User: The target is a NUDIX domain-containing protein: MKIRTAARVVLLNAAGEVFLLHARDLHDDSRRWWLTCGGGAEMGETPQQTAARELAEETGLVCEPAELLGPLATRRAVIEFTERTLHQDEVFFGLVSEDEFDLADAVWTEVEKRSIVGGRWWSQDELRRTTATVYPSRLTELMDLVRSGTAPAVPLVLD

The starting minibinder is: LSPKERERIFMLPTRAIKTLVKNYLRSKGVNTDDVDIDVFPYNDGSFSVNASVGGKTYDFEVDVADPEGLDGDEIPASVFVIRKVRVV

The predicted pose of the binder on its target:
């Protein structure tokens, strides 16, 4: 089985809300989900470098890889597209930012331009109440870790 | 790894894979002047490659055809082979 490596960022604002991207299946607009910033590792990147690059690409927010808290968690993702299934090992990092950013400044790939329909901040209360599909599982636990500023000695293993 | 070693280990193969993908697209009549190519390694040493041009995105599965060619000072595109192509 072919598996890609990826890195994700649990990005919090000063109010403790998490930034999530809203994505859709290119061939089925009824399949939508929310996910953390991030994406696949390119040749020679550390997970922190992947996370920082993807964050800058998707939000315009620039950070040094060393500023990221983590690893917080890992997850084996199975992402089903109409055309194929992608297996991806994800590593999660955290960042608290007081900077405002505008998604208009994002430099998305052509696929992302067609599949990303937006993004917004979510409170923990919203996450507990939503019926929307949100990745990863246990996101509120990751948000608590980021707010505390302490990565666990052993990253959480998410399903 | 030193910067020179990183160039040899990562940038040369990436450049070769991009050349392979551009050559394929050109052979199909696609203008590659503005193509945006991303290369993602798999755990088994093969690659997922996305190429975007002209409002279309192509998804490639690329393998190593000539493992010994990876040890050279230059890495030609023939070191790699396209196994699958999909239009997304």
């Amino acid at each position: 089985m072919k598996i890609r490596t990826a890195a994700r960022v649990v990005l919090l604002n000063a109010a403790g809300e998490v930034f999530l991207l809203h994505a859709r299946d290119l061939h089925d607009d009824s399949r939508r989900w929310w996910l953390t910033c991030g994406g696949g590792a390119e040749m020679g990147e550390t997970p922190q470098q992947t996370a920082a690059r993807e964050l800058a690409e998707e939000t315009g927010l620039v950070c040094e890889p060393a500023e990221l808290l983590g690893p917080l968690a890992t997850r084996r993702a199975v992402i089903e597209f109409t055309e194929r299934t992608l297996h991806q090992d994800e590593v999660f990092f955290g960042l608290v930012s007081e900077d405002e950013f505008d998604l208009a400044d994002a430099v998305w790939t052509e696929v992302e331009k067609r599949s990303i329909v937006g993004g917004r901040w979510w409170s923990q209360d919203e996450l507990r109440r939503t019926t929307a599909t949100v990745y990863p599982s246990r996101l509120t636990e990751l948000m608590d870790l980021v707010r505390s500023g302490t990565a666990p000695a052993v990253p959480l293993v998410l399903d | 790894l030193s910067p020179k070693e990183r160039e040899r280990i990562f940038m040369l193969p990436t450049r070769a894979i991009k050349t392979l993908v551009k050559n394929y697209l050109r052979s199909k009549g696609v203008n590659t002047d503005d193509v945006d190519i991303d290369v993602f390694p798999y755990n088994d040493g093969s690659f997922s490659v996305n190429a975007s041009v002209g409002g279309k995105t192509y998804d490639f599965e690329v393998d190593v055809a000539d493992p010994e060619g990876l040890d050279g000072d230059e890495i030609p595109a023939s070191v790699f082979v396209i196994r699958k192509v999909r239009v997304v």

Expert: All structures and binding outcomes here are predicted from models of the target-binder complex, not measured.

User: Binder E61, on strand 3, forms a salt bridge with target R84. What does E61Q do?

Expert: Predicted affinity falls, so the starting design remains the template, the design each variant is built on and compared with. Q61 only grazes target K2, and binder V39 replaces F10 against target M43. Losing the charge that paired with target R84 is the likely cost.

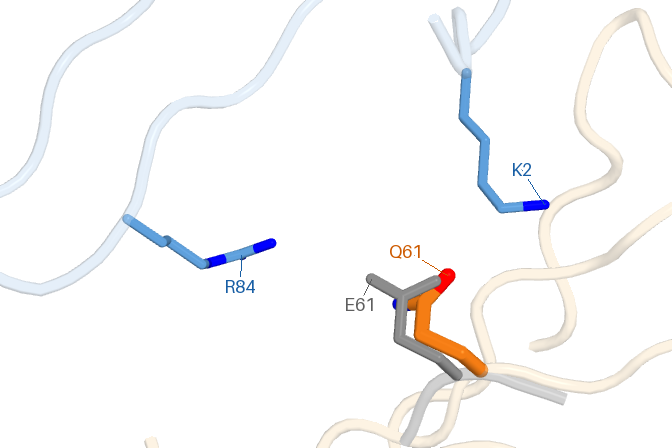
E61Q with target K2 and R84, showing the old side chain in gray, the new one in orange and target residues in blue. Each close-up shows one of several predicted models, with close polar atoms joined by dashes; the text counts only contacts that most of the models share.

User: Binder P41, on strand 1, rests against target E42 and M43. What about P41I?

Expert: Predicted affinity falls sharply, and the template keeps proline. The variant cannot be placed reliably on the target, so its contacts are unknown. Proline's compact ring and constrained backbone may suit this spot.

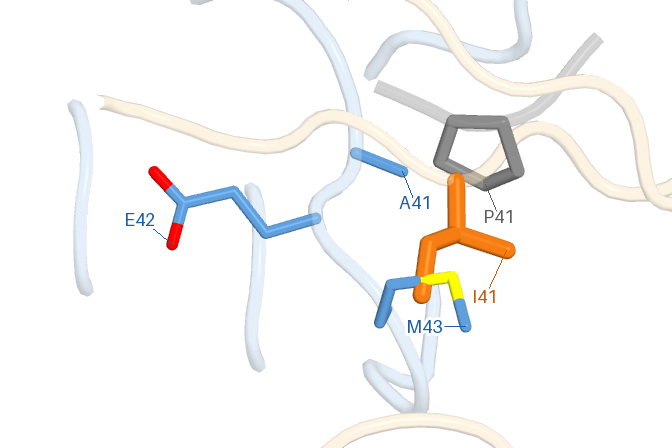
P41I laid onto the template's pose, beside target A41, E42 and M43.

User: On helix 1, binder F10 lies against target M43 and G44. How does F10Q fare?

Expert: It lowers predicted affinity and is dropped. Q10 hardly reaches either residue, binder R6 loses its hydrogen bond to the target G44 backbone, and binder P41 loses its packing with target M43. A flexible polar side chain probably covers this methionine poorly.

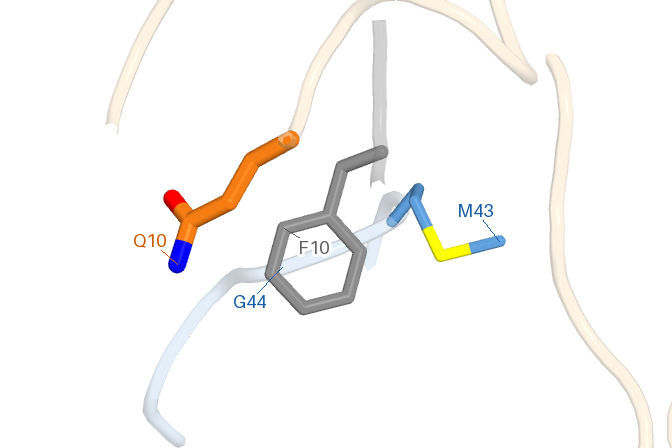
F10Q with target M43 and G44.

User: Binder S48, on strand 2, just brushes target R4 and R84. What happens with S48D?

Expert: Predicted affinity rises, and this variant becomes the template. D48 forms salt bridges with both arginines, although binder D44 loses its bridge to target K2. One carboxylate serving two positive neighbors seems to outweigh that loss.

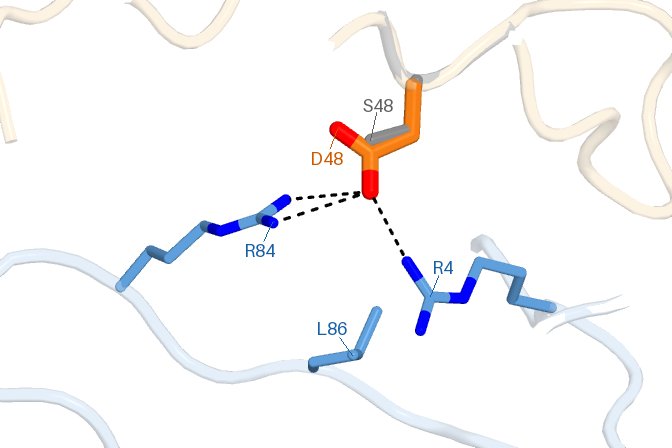
S48D with target R4, R84 and L86.

User: Binder N43, in a loop, sits against target I3 and hydrogen-bonds to its backbone through both main chain and side chain. What does N43Y give?

Expert: A large fall in predicted affinity, so N43 stays. No dependable bound arrangement emerges to show new contacts. The aromatic ring may be too bulky where the two backbones approach so closely.

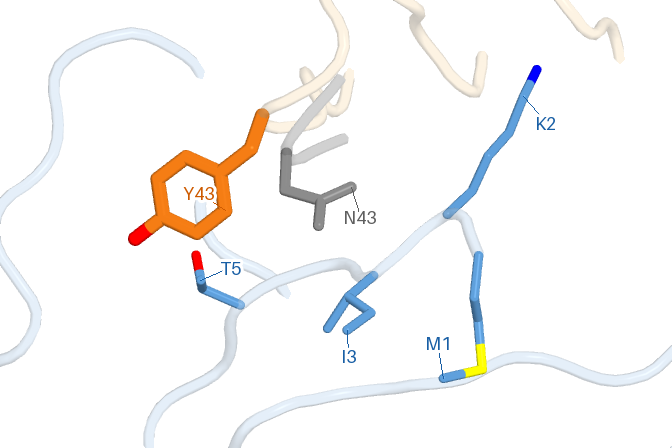
N43Y laid onto the template's pose, beside target M1, K2, I3 and T5.

User: Binder D38, on strand 1, lies near target E42, which is also negative. And D38R?

Expert: Predicted affinity rises sharply, and R38 joins the template. It lies along target E42 and forms salt bridges with target E42 and E57, despite the nearby positive target R53. Binder V39 gains a backbone hydrogen bond with target M43, and binder F40 and Y42 pick up target A41 and L86, respectively, while binder S52 leaves target E110. Turning repulsion into attraction probably drives the gain.

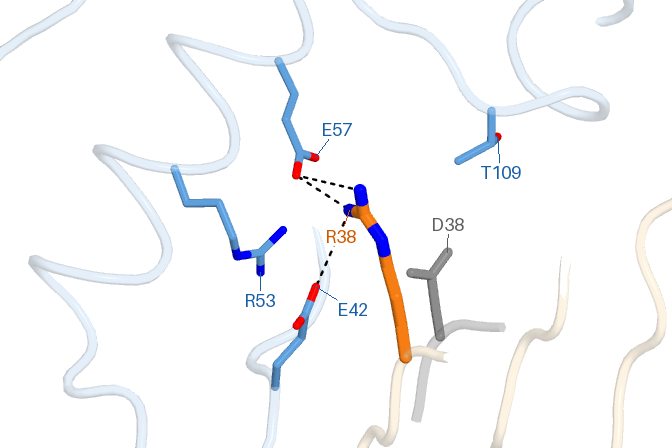
D38R with target E42, R53, E57 and T109.

User: Binder R38 now bridges those two glutamates, V39 contacts target M43, and V88 touches target V111 and hydrogen-bonds through its backbone to target R114. What about R38Q+V39A+V88T?

Expert: Predicted affinity drops steeply, and none is kept. Q38 makes hydrogen bonds to target E42 and E57 in place of salt bridges. A39 loses its packing and backbone bond with target M43, and T88 only skims its former partners. Weaker charge pairing and a looser strand are plausible causes, but no single change can be blamed.

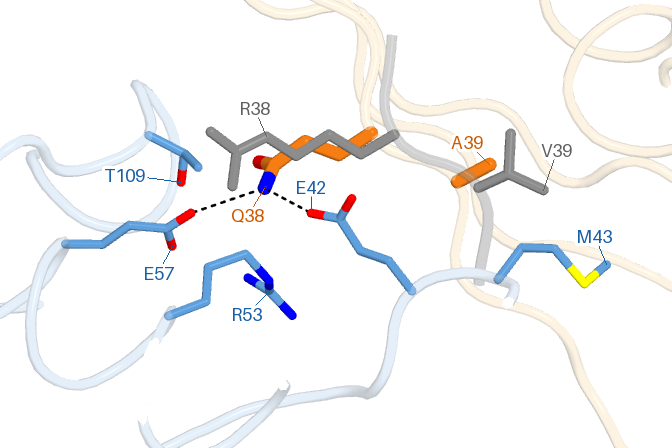
R38Q and V39A with target E42, M43, R53, E57 and T109.

User: In this template, binder F10 touches target G44, P13 grazes target M43, and T57, on strand 3, meets target V111. What does F10V+P13Q+T57I do?

Expert: It raises predicted affinity, and all three changes carry forward. V10 settles against target M43, which Q13 still only grazes, and I57 spans target E110, V111 and R114. Binder D44 and S46 regain polar contacts with target K2, while a few contacts elsewhere disappear. Broader nonpolar coverage of the target helix by isoleucine may help, though its share is not isolated.

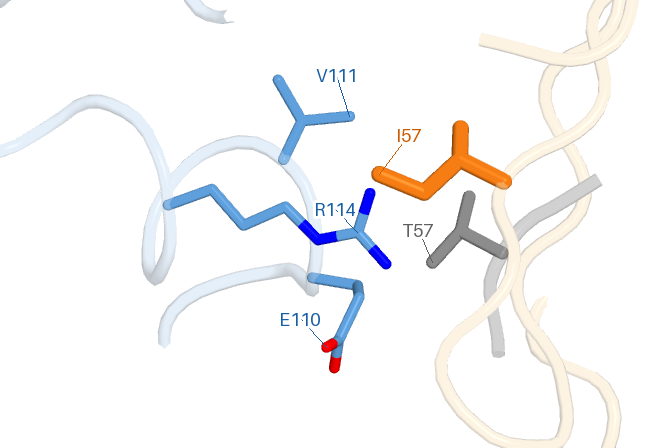
T57I with target E110, V111 and R114.

User: Binder R83, on strand 4, has no consistent contact with the target. How does R83K compare?

Expert: Predicted affinity is about the same, and the template stands. K83 finds no lasting partner either, as seems reasonable for a swap that preserves charge outside the interface.

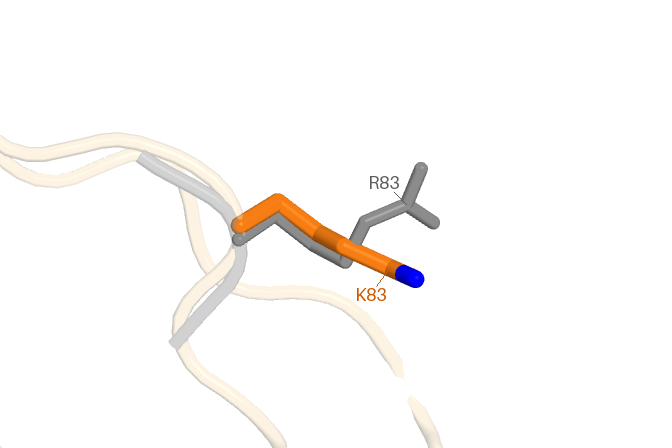
R83K, with no target residue close enough to draw.

User: Binder D36, on strand 1, also lacks a regular target partner. What about D36H?

Expert: There is little difference in predicted affinity, so D36 is retained. H36 makes no stable contact. Binder R38 gains a salt bridge with target E54, but this brings no evident benefit.

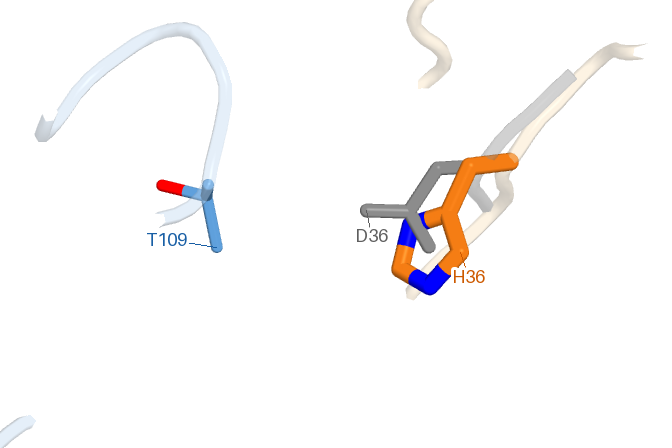
D36H with target T109.

User: Binder V10 rests on target M43. What happens with V10I?

Expert: Predicted affinity holds level, and the template keeps valine. I10 reaches target G44 as well as M43. Valine apparently covers enough of this patch that an extra carbon adds little.

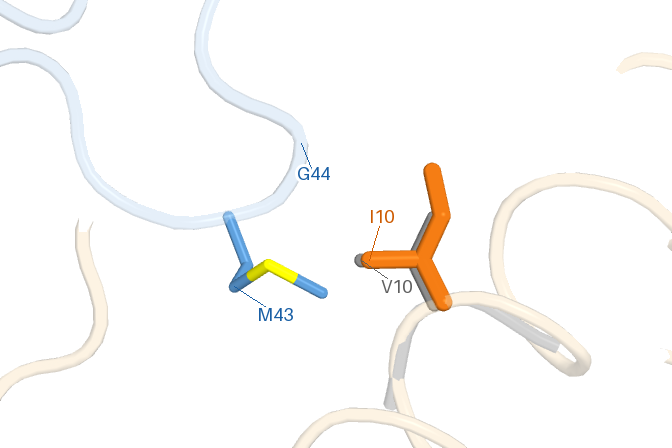
V10I with target M43 and G44.

User: Binder P41 meets target E42 and M43. Binder Y42 lies across target K2, I3 and R4 and hydrogen-bonds to target R84, while binder N50 skims target R4 and R84. What does P41L+Y42D+N50Q do?

Expert: Predicted affinity falls a long way, and the variant is set aside. L41 scarcely touches target M43. D42 contacts target K2 and forms a salt bridge with it, but loses tyrosine's other partners, and Q50 only grazes target V111. Binder T14 also comes away from target M43. Lost packing along strand 1 probably outweighs the new charge pair, though the three effects cannot be separated.

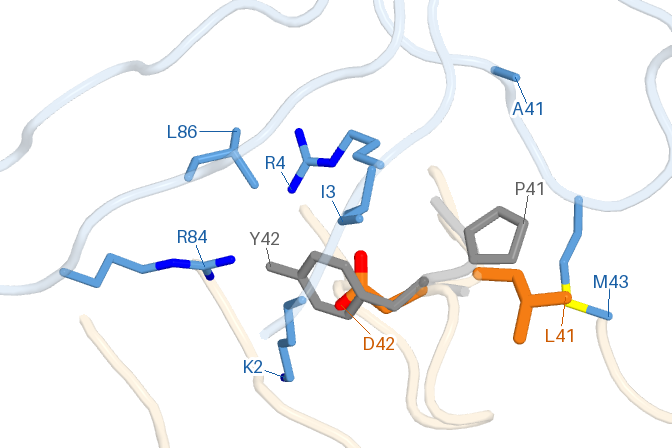
Y42D and P41L with target K2, I3, R4, M43 and R84.

User: Binder S46 hydrogen-bonds to target K2, K56 brushes target R114, and D59 forms a salt bridge with target R84. How does S46D+K56Q+D59H fare?

Expert: It leaves predicted affinity roughly unchanged and is not adopted. D46 forms a salt bridge with target K2, Q56 has no persistent contact, and H59 lies against target R84 and hydrogen-bonds to it. The bridge gained may offset the one lost.

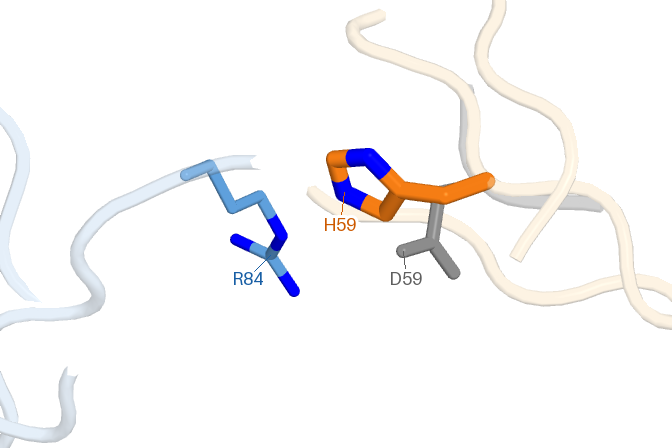
D59H with target R84.

User: Binder R38 pairs with target E42 and E57, F40 covers target R4, G40 and E42, and N43 bonds to the target I3 backbone. What about R38D+F40Y+N43S?

Expert: Predicted affinity falls, leaving the template as it is. D38 loses both salt bridges and again puts negative charge beside target E42. Y40 and S43 preserve their predecessors' contacts, although binder D44 and S46 lose their bonds to target K2 as binder E61 gains one. The charge reversal is the likeliest cause, given the predicted gain from D38R alone.

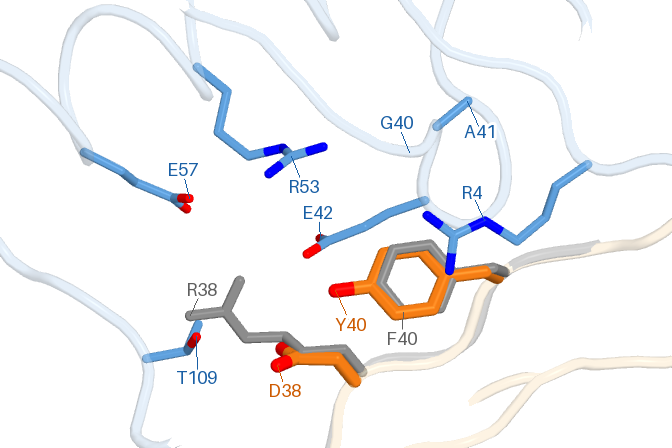
F40Y and R38D with target R4, G40, E42, R53 and E57.

User: Binder V88, at the C-terminus, now only grazes target L26, E83 and R114. What does V88H give?

Expert: Much the same predicted affinity, so V88 stays. H88 hydrogen-bonds to target H27, but binder Y42 and D59 lose their polar links to target R84. These shifts may cancel out.

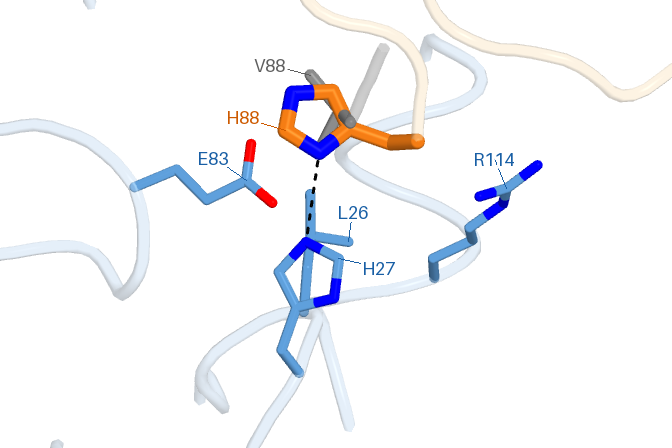
V88H with target L26, H27, E83 and R114.

User: Binder V10 touches target M43, F40 covers target R4, G40 and E42, and D59 pairs with target R84. What happens with V10T+F40Y+D59F?

Expert: Predicted affinity hardly moves, and the template is retained. T10 and Y40 keep the same packing partners, while F59 trades the salt bridge for contact with target V111. Binder E61 again replaces D44 and S46 at target K2. Similar shapes probably preserve the fit at binder positions 10 and 40, and new packing may compensate at 59.

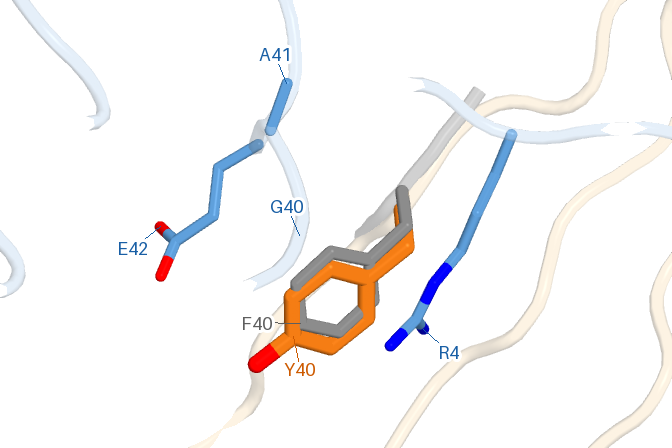
F40Y with target R4, G40, A41 and E42.

User: Which design ranks best overall?

Expert: The one carrying S48D, D38R and F10V+P13Q+T57I. Its predicted affinity is far above the starting design's, and its interface is modeled with confidence.

Its sequence is: LSPKERERIVMLQTRAIKTLVKNYLRSKGVNTDDVDIRVFPYNDGSFDVNASVGGKIYDFEVDVADPEGLDGDEIPASVFVIRKVRVV

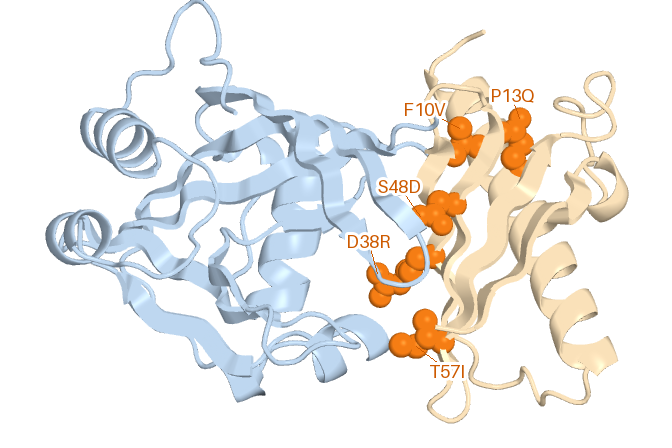
The whole final complex, with the target pale blue, the binder pale orange and side chains that differ from the start as orange spheres.

User: What does this target want from a binder?

Expert: The predictions favor a close fit along binder residues 38 to 43, with backbone hydrogen bonds from V39 to target M43 and from N43 to target I3. Between them, they favor an aromatic ring at 40, proline at 41 and tyrosine at 42, though the evidence for 39, 40 and 42 comes from contacts and combined changes. Position 43 appears to need a small side chain.

The clearest predicted gains come from matching charges: arginine at binder 38 for target E42 and E57, and aspartate at binder 48 for target R4 and R84. Around these, the models favor valine or isoleucine at binder 10 against target M43, and possibly isoleucine at binder 57 against target E110, V111 and R114. Binder positions 36, 83 and 88 tolerate the single changes tried, as do 46, 56 and 59 in combination.

The predictions argue against negative charge at binder 38, a large aliphatic side chain at 41, a bulky ring at 43 and glutamine at 10. They also disfavor neutralizing binder E61, at least in the starting design, where it pairs with target R84.